Interviewer: The nanobody covers a patch of helices and loops on a carrier domain-containing protein from Actinomycetes, where greasy side chains lie among charged and polar ones.

The target sequence is: MAQDATARTDEITEKVTSFIRERFLDGDPQGELDETTPLLEWGVLNSLNTVVLLNYVRTDLGVTVPPRKINARDLKNIRNISEMIRKIAAESAA

The starting nanobody is: EVQLAESGGGLVEPGGSLRLSCAASGRISGIFRMGWGRQAPGKQRELVATIRRDGGTKYVDSVKGRFTISRDNAKNTVYLQMNSLKPEDTAVYYCNANAHDLGGRSVYSWGQGTQVTVSS

What touches what?

Designer: Numbering runs sequentially along each chain, with no antibody scheme. The binder's CDR1 lies against target Leu25, Gln30, Glu32 and Trp42, CDR2 also meets Trp42, and CDR3 follows the stretch from Arg23 to Asp26. Every structure here, and every gain, loss or lack of change, is computed rather than measured. Each variant is compared with the incumbent, the best design so far.

Interviewer: What happens with leucine in place of Asn98, a CDR3 residue with no steady target contact?

Designer: Predicted binding is improved, and this becomes the incumbent. Leu98 rests against target Leu25, probably giving it a hydrophobic partner that asparagine cannot provide. Elsewhere, binder Arg52 gains a salt bridge to Glu32, and binder Asp54 no longer sits near the like charge of Glu41.

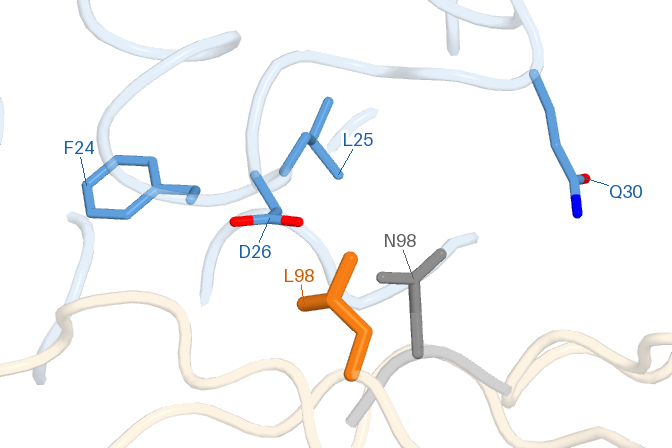
Leucine in place of Asn98 near Phe24, Leu25 and Asp26, with the old side chain gray, the new one orange and target residues blue. The close-ups each come from a single predicted structure, whose polar contacts are dashed; the discussion ignores those that don't recur across predictions.

Interviewer: Binder Ser106 hydrogen-bonds to the backbone of Arg23 and Asp26 and lies against Phe24 and Asp26, while Tyr108 leans on Asp26. What about glutamine in place of Ser106 with lysine in place of Tyr108?

Designer: The pair is predicted to weaken binding greatly, and no reliable pose emerges. Glutamine may be too long for a spot so near the target's backbone, but either swap could be responsible.

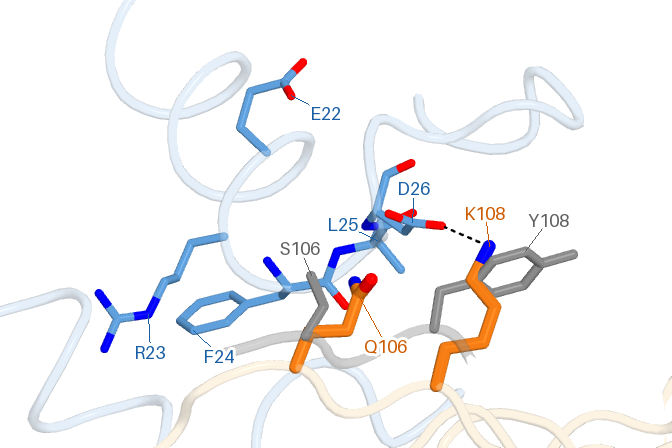
Glutamine in place of Ser106 and lysine in place of Tyr108, with target residues Glu22 to Asp26.

Interviewer: And aspartate in place of Phe32, the CDR1 ring that sits against target Leu25, Trp42 and Val44?

Designer: Predicted affinity decreases sharply, leaving the binder's position uncertain. Burying a short, charged side chain among those hydrophobic residues is probably costly.

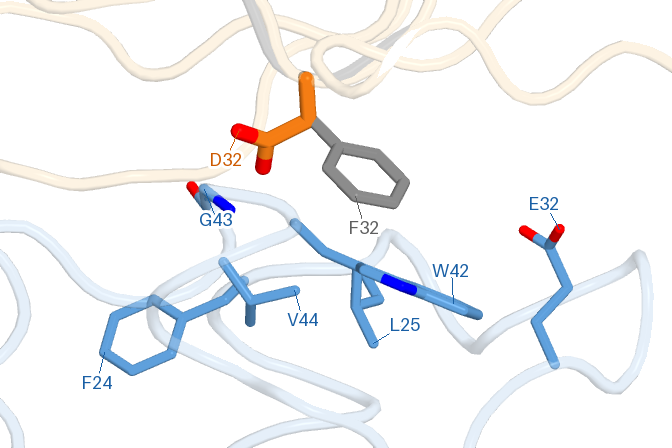
Aspartate in place of Phe32, laid onto the earlier pose, near target Leu25, Trp42 and Val44.

Interviewer: Suppose we put threonine in place of Ser106, at that hydrogen-bonding spot beside the target's backbone.

Designer: That is expected to hurt badly, and the complex cannot be modelled with confidence. Threonine keeps the hydroxyl and adds only a methyl group, so I infer there is little room for branching here.

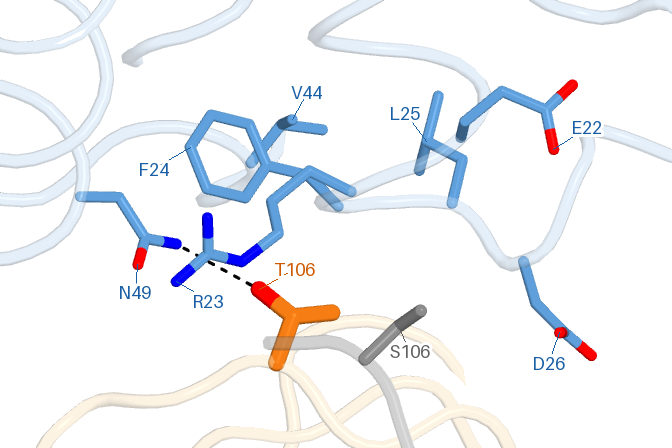
Threonine in place of Ser106, with target Arg23, Phe24 and Asp26.

Interviewer: Next door, binder Arg105 lies against target Arg23, one positive charge near another. What of lysine in place of Arg105, plus arginine in place of Ser106?

Designer: Together they are computed to be highly unfavorable, with no dependable pose. Lysine retains the like charge, and arginine brings bulk where even threonine seems unwelcome. Their separate costs are unknown.

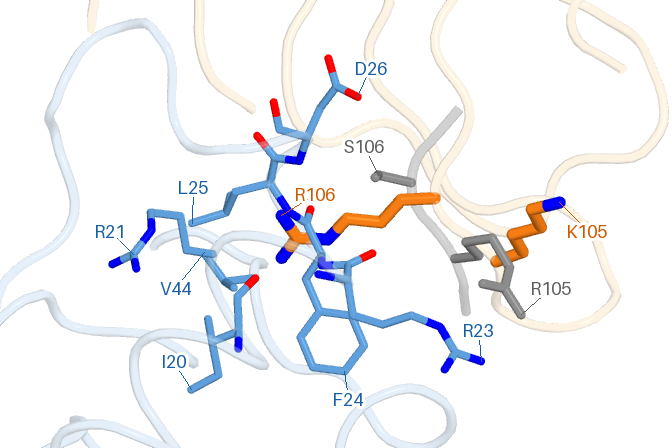
Lysine in place of Arg105 and arginine in place of Ser106, laid onto the earlier pose, near target Arg23, Phe24 and Asp26.

Interviewer: In CDR1, Arg33 touches target Gln30 and forms a salt bridge with Glu32. How does glycine in place of Arg33 fare?

Designer: Predicted binding is greatly reduced, and the docking becomes doubtful. Glycine has no side chain to make either contact, and it may also loosen the loop.

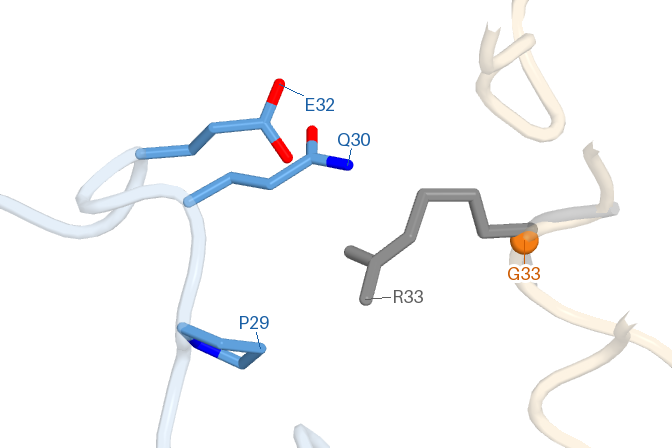
Glycine in place of Arg33, laid onto the earlier pose, with target Pro29, Gln30 and Glu32.

Interviewer: Binder Ser29 in CDR1 grazes Asn46 and Leu48, and Thr50 in CDR2 just reaches Gln30. What about arginine in place of Ser29 with aspartate in place of Thr50?

Designer: Predicted affinity decreases steeply, and no trustworthy arrangement appears. Both swaps introduce charge beside uncharged target residues, but such light contacts do not explain the result or single out a cause.

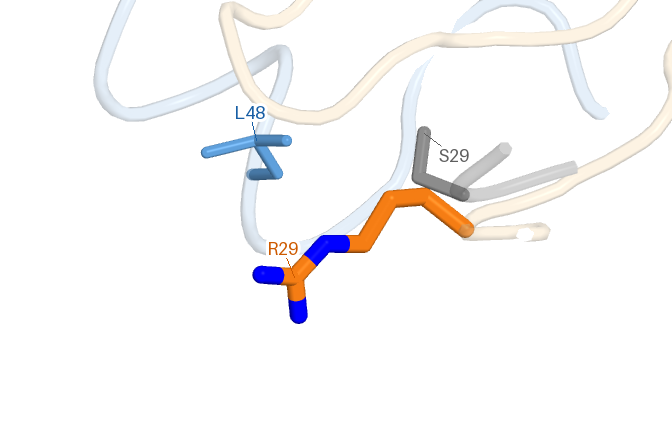
Arginine in place of Ser29, beside target Leu48.

Interviewer: Then serine in place of Gly104, a CDR3 residue that skims target Arg23, Phe24, Leu48 and Asn49?

Designer: It is predicted to weaken binding severely, with the pose left unresolved. Glycine allows close approaches and backbone angles that other residues resist, and the loop may need one or both.

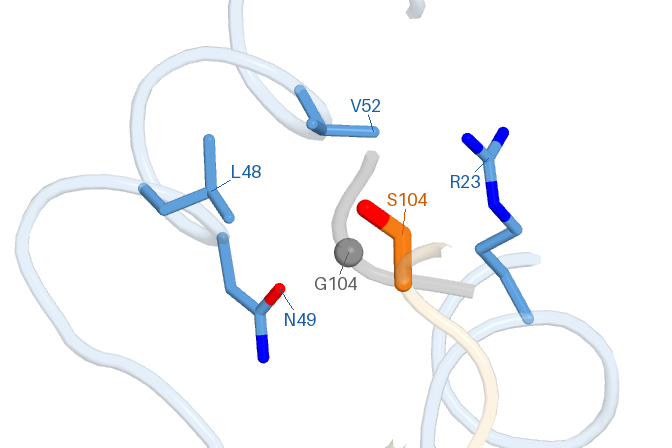
Serine in place of Gly104, with target Arg23, Leu48 and Asn49.

Interviewer: His100, also in CDR3, touches target Phe24 and hydrogen-bonds to its backbone. What does asparagine in place of His100 do?

Designer: Predicted binding is reduced, though less drastically. Asn100 keeps the hydrogen bond but loses the packing against Phe24, which suggests that the histidine ring contributes surface as well as a bonding group.

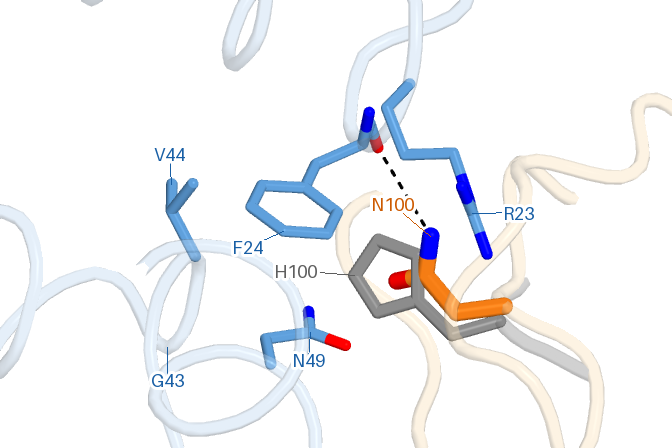
Asparagine in place of His100, near target Phe24 and Val44.

Interviewer: Back at the ring against Leu25, Trp42 and Val44, what about arginine in place of Phe32?

Designer: That is computed to be strongly unfavorable, and the binder finds no convincing position. Target Glu32 is nearby, yet both charges now fare poorly here, probably because the site needs a largely nonpolar ring.

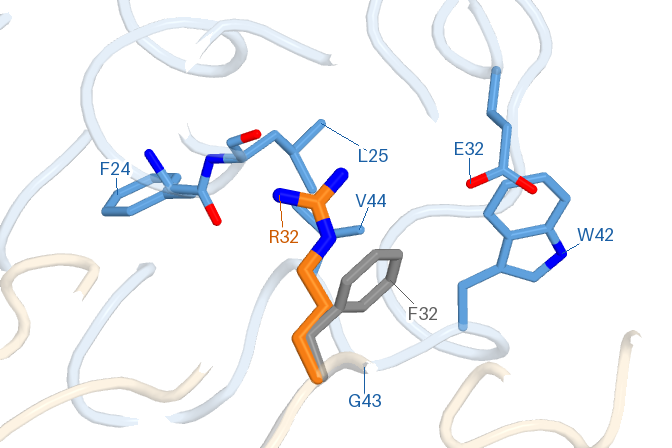
Arginine in place of Phe32, laid onto the earlier pose, with target Leu25, Glu32, Trp42 and Val44.

Interviewer: Asp54 in CDR2 touches and hydrogen-bonds to target Trp42. What if lysine in place of Asp54 accompanies glycine in place of Arg33, the residue contacting Gln30 and Glu32?

Designer: The combination is expected to hurt a great deal, again without a credible pose. The glycine swap alone does that too, so we learn little about lysine.

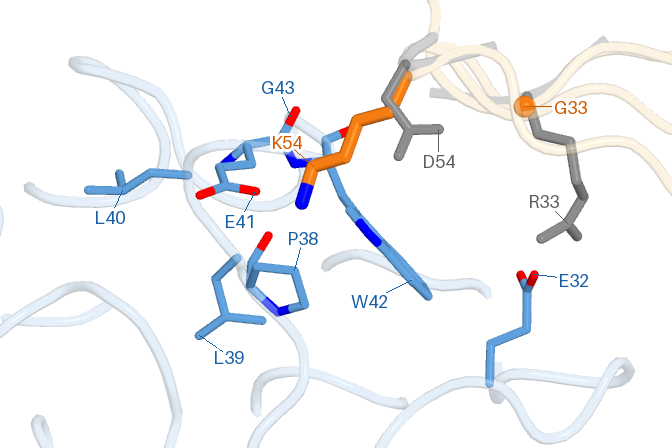
Lysine in place of Asp54 and glycine in place of Arg33, laid onto the earlier pose, near target Glu32, Glu41 and Trp42.

Interviewer: How about asparagine in place of Gly104, where the loop brushes Arg23, Phe24, Leu48 and Asn49?

Designer: Predicted affinity decreases heavily, and the binding geometry is uncertain. Asparagine tolerates unusual backbone angles fairly well, so lack of space may be part of the explanation.

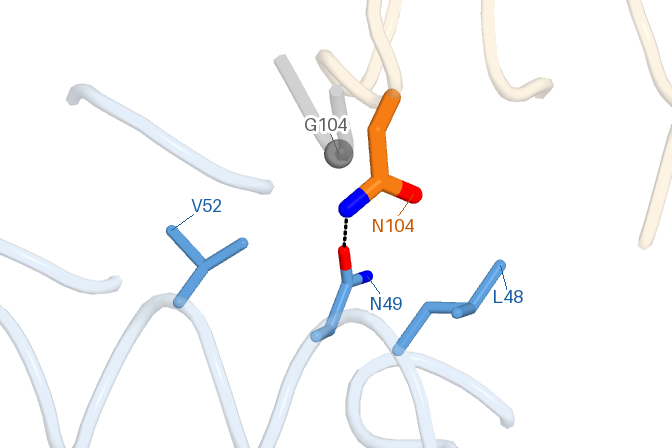
Asparagine in place of Gly104, with target Leu48, Asn49 and Val52.

Interviewer: The incumbent's Leu98 rests on target Leu25. What follows from tyrosine in place of Leu98?

Designer: Predicted binding is much reduced, with no well-defined complex. Since leucine outdoes both asparagine and tyrosine, the spot seems to suit a medium-sized aliphatic group.

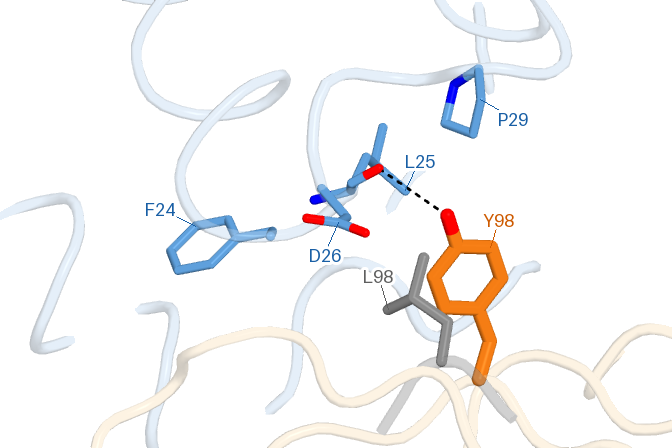
Tyrosine in place of Leu98, near target Phe24, Leu25 and Asp26.

Interviewer: Consider tyrosine in place of Phe32, against Leu25, Trp42 and Val44, together with tyrosine in place of Arg105, against Arg23.

Designer: This variant is predicted to strengthen binding and becomes the incumbent, keeping Leu98. Tyr32 preserves the ring's contacts, adds Gly43 and hydrogen-bonds to target Glu32. Tyr105 lies against Arg23 and Val52 without the charge repulsion, although binder Gly103 loses a backbone hydrogen bond to Arg23. Either tyrosine, or both, could account for the gain.

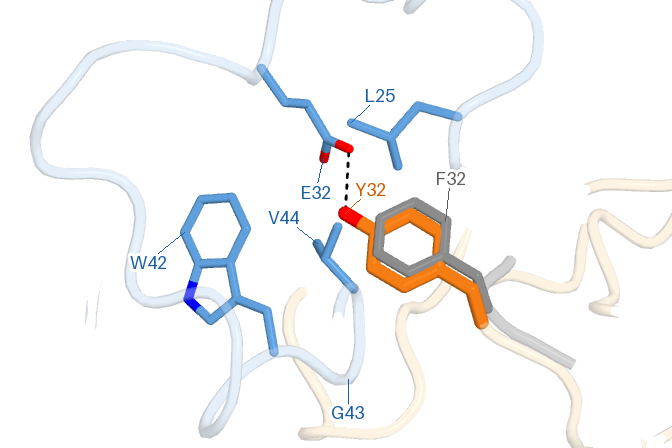
Tyrosine in place of Phe32, with target Leu25, Glu32, Trp42, Gly43 and Val44.

Interviewer: In CDR1, Ser29 only grazes target Asn46 and Leu48, and Gly30 has no lasting contact. What about tyrosine in place of Ser29 with serine in place of Gly30?

Designer: Predicted affinity increases substantially, so both swaps join the incumbent. Tyr29 settles against Asn46 and Leu48, while Ser30 and His100 each gain a hydrogen bond to Asn46. Binder Asp54 loses its hydrogen bond to Trp42. The pair probably engages an underused edge of the site, though I cannot divide the credit.

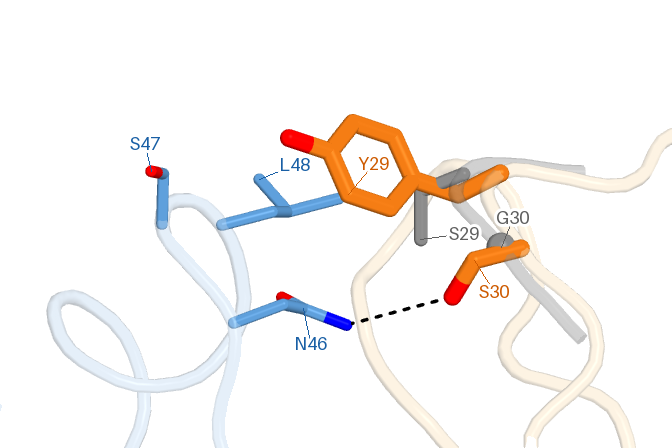
Tyrosine in place of Ser29 and serine in place of Gly30, with target Asn46, Ser47 and Leu48.

Interviewer: Arg52 in CDR2 pairs with target Glu32 and leans on Trp42. What about tyrosine in place of Arg52, with aspartate in place of Gly104, which skims Arg23, Phe24, Leu48 and Asn49?

Designer: They are computed to be very unfavorable, and no pose can be trusted. Tyrosine cannot form the salt bridge, but replacing Gly104 is costly in the other variants and could suffice here.

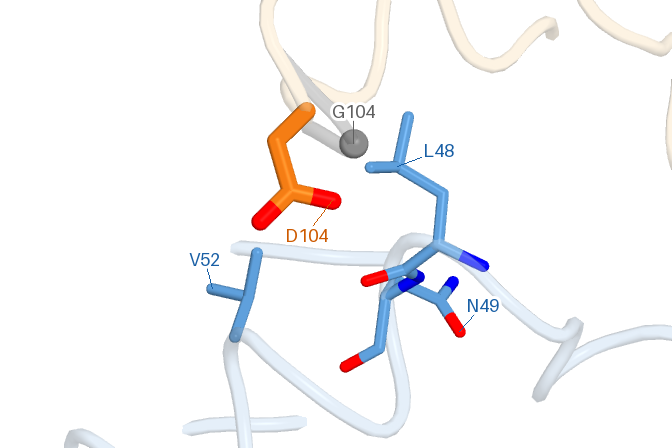
Aspartate in place of Gly104, laid onto the earlier pose, near target Leu48, Asn49 and Val52.

Interviewer: Which design comes out best overall?

Designer: The one carrying Tyr29, Ser30, Tyr32, Leu98 and Tyr105. Its predicted binding is greatly improved over the start, and its interface is modelled with confidence.

Its sequence is: EVQLAESGGGLVEPGGSLRLSCAASGRIYSIYRMGWGRQAPGKQRELVATIRRDGGTKYVDSVKGRFTISRDNAKNTVYLQMNSLKPEDTAVYYCNALAHDLGGYSVYSWGQGTQVTVSS

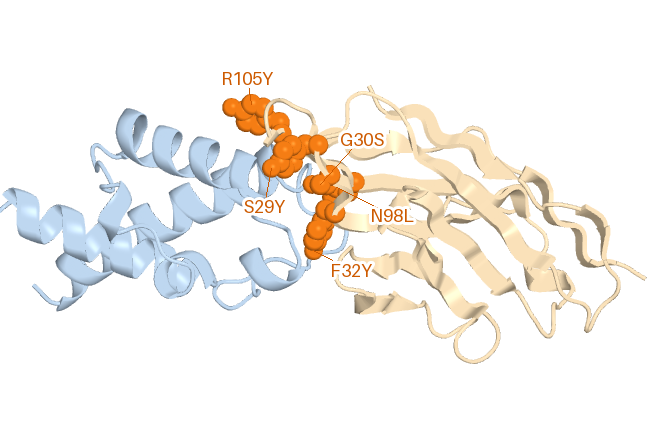
The whole final complex, with the target pale blue, the binder pale orange and side chains that differ from the start as orange spheres.

Interviewer: So what does this target want from a binder?

Designer: The predictions favor an aromatic ring at binder position 32 against Leu25, Trp42 and Val44, leucine at 98 beside Leu25, and histidine at 100 against Phe24. They favor keeping Arg33, which shares target Glu32 with Arg52, and keeping Gly104 and Ser106 where CDR3 runs close to the target.

At the edges, they favor Tyr29 with Ser30 by Asn46 and Leu48, and Tyr105 by Arg23 and Val52 in combination with Tyr32, each supported only as a pair. They argue against charge at 32, tyrosine at 98, stripping the side chain from 33, and even modest extra bulk at 104 or 106.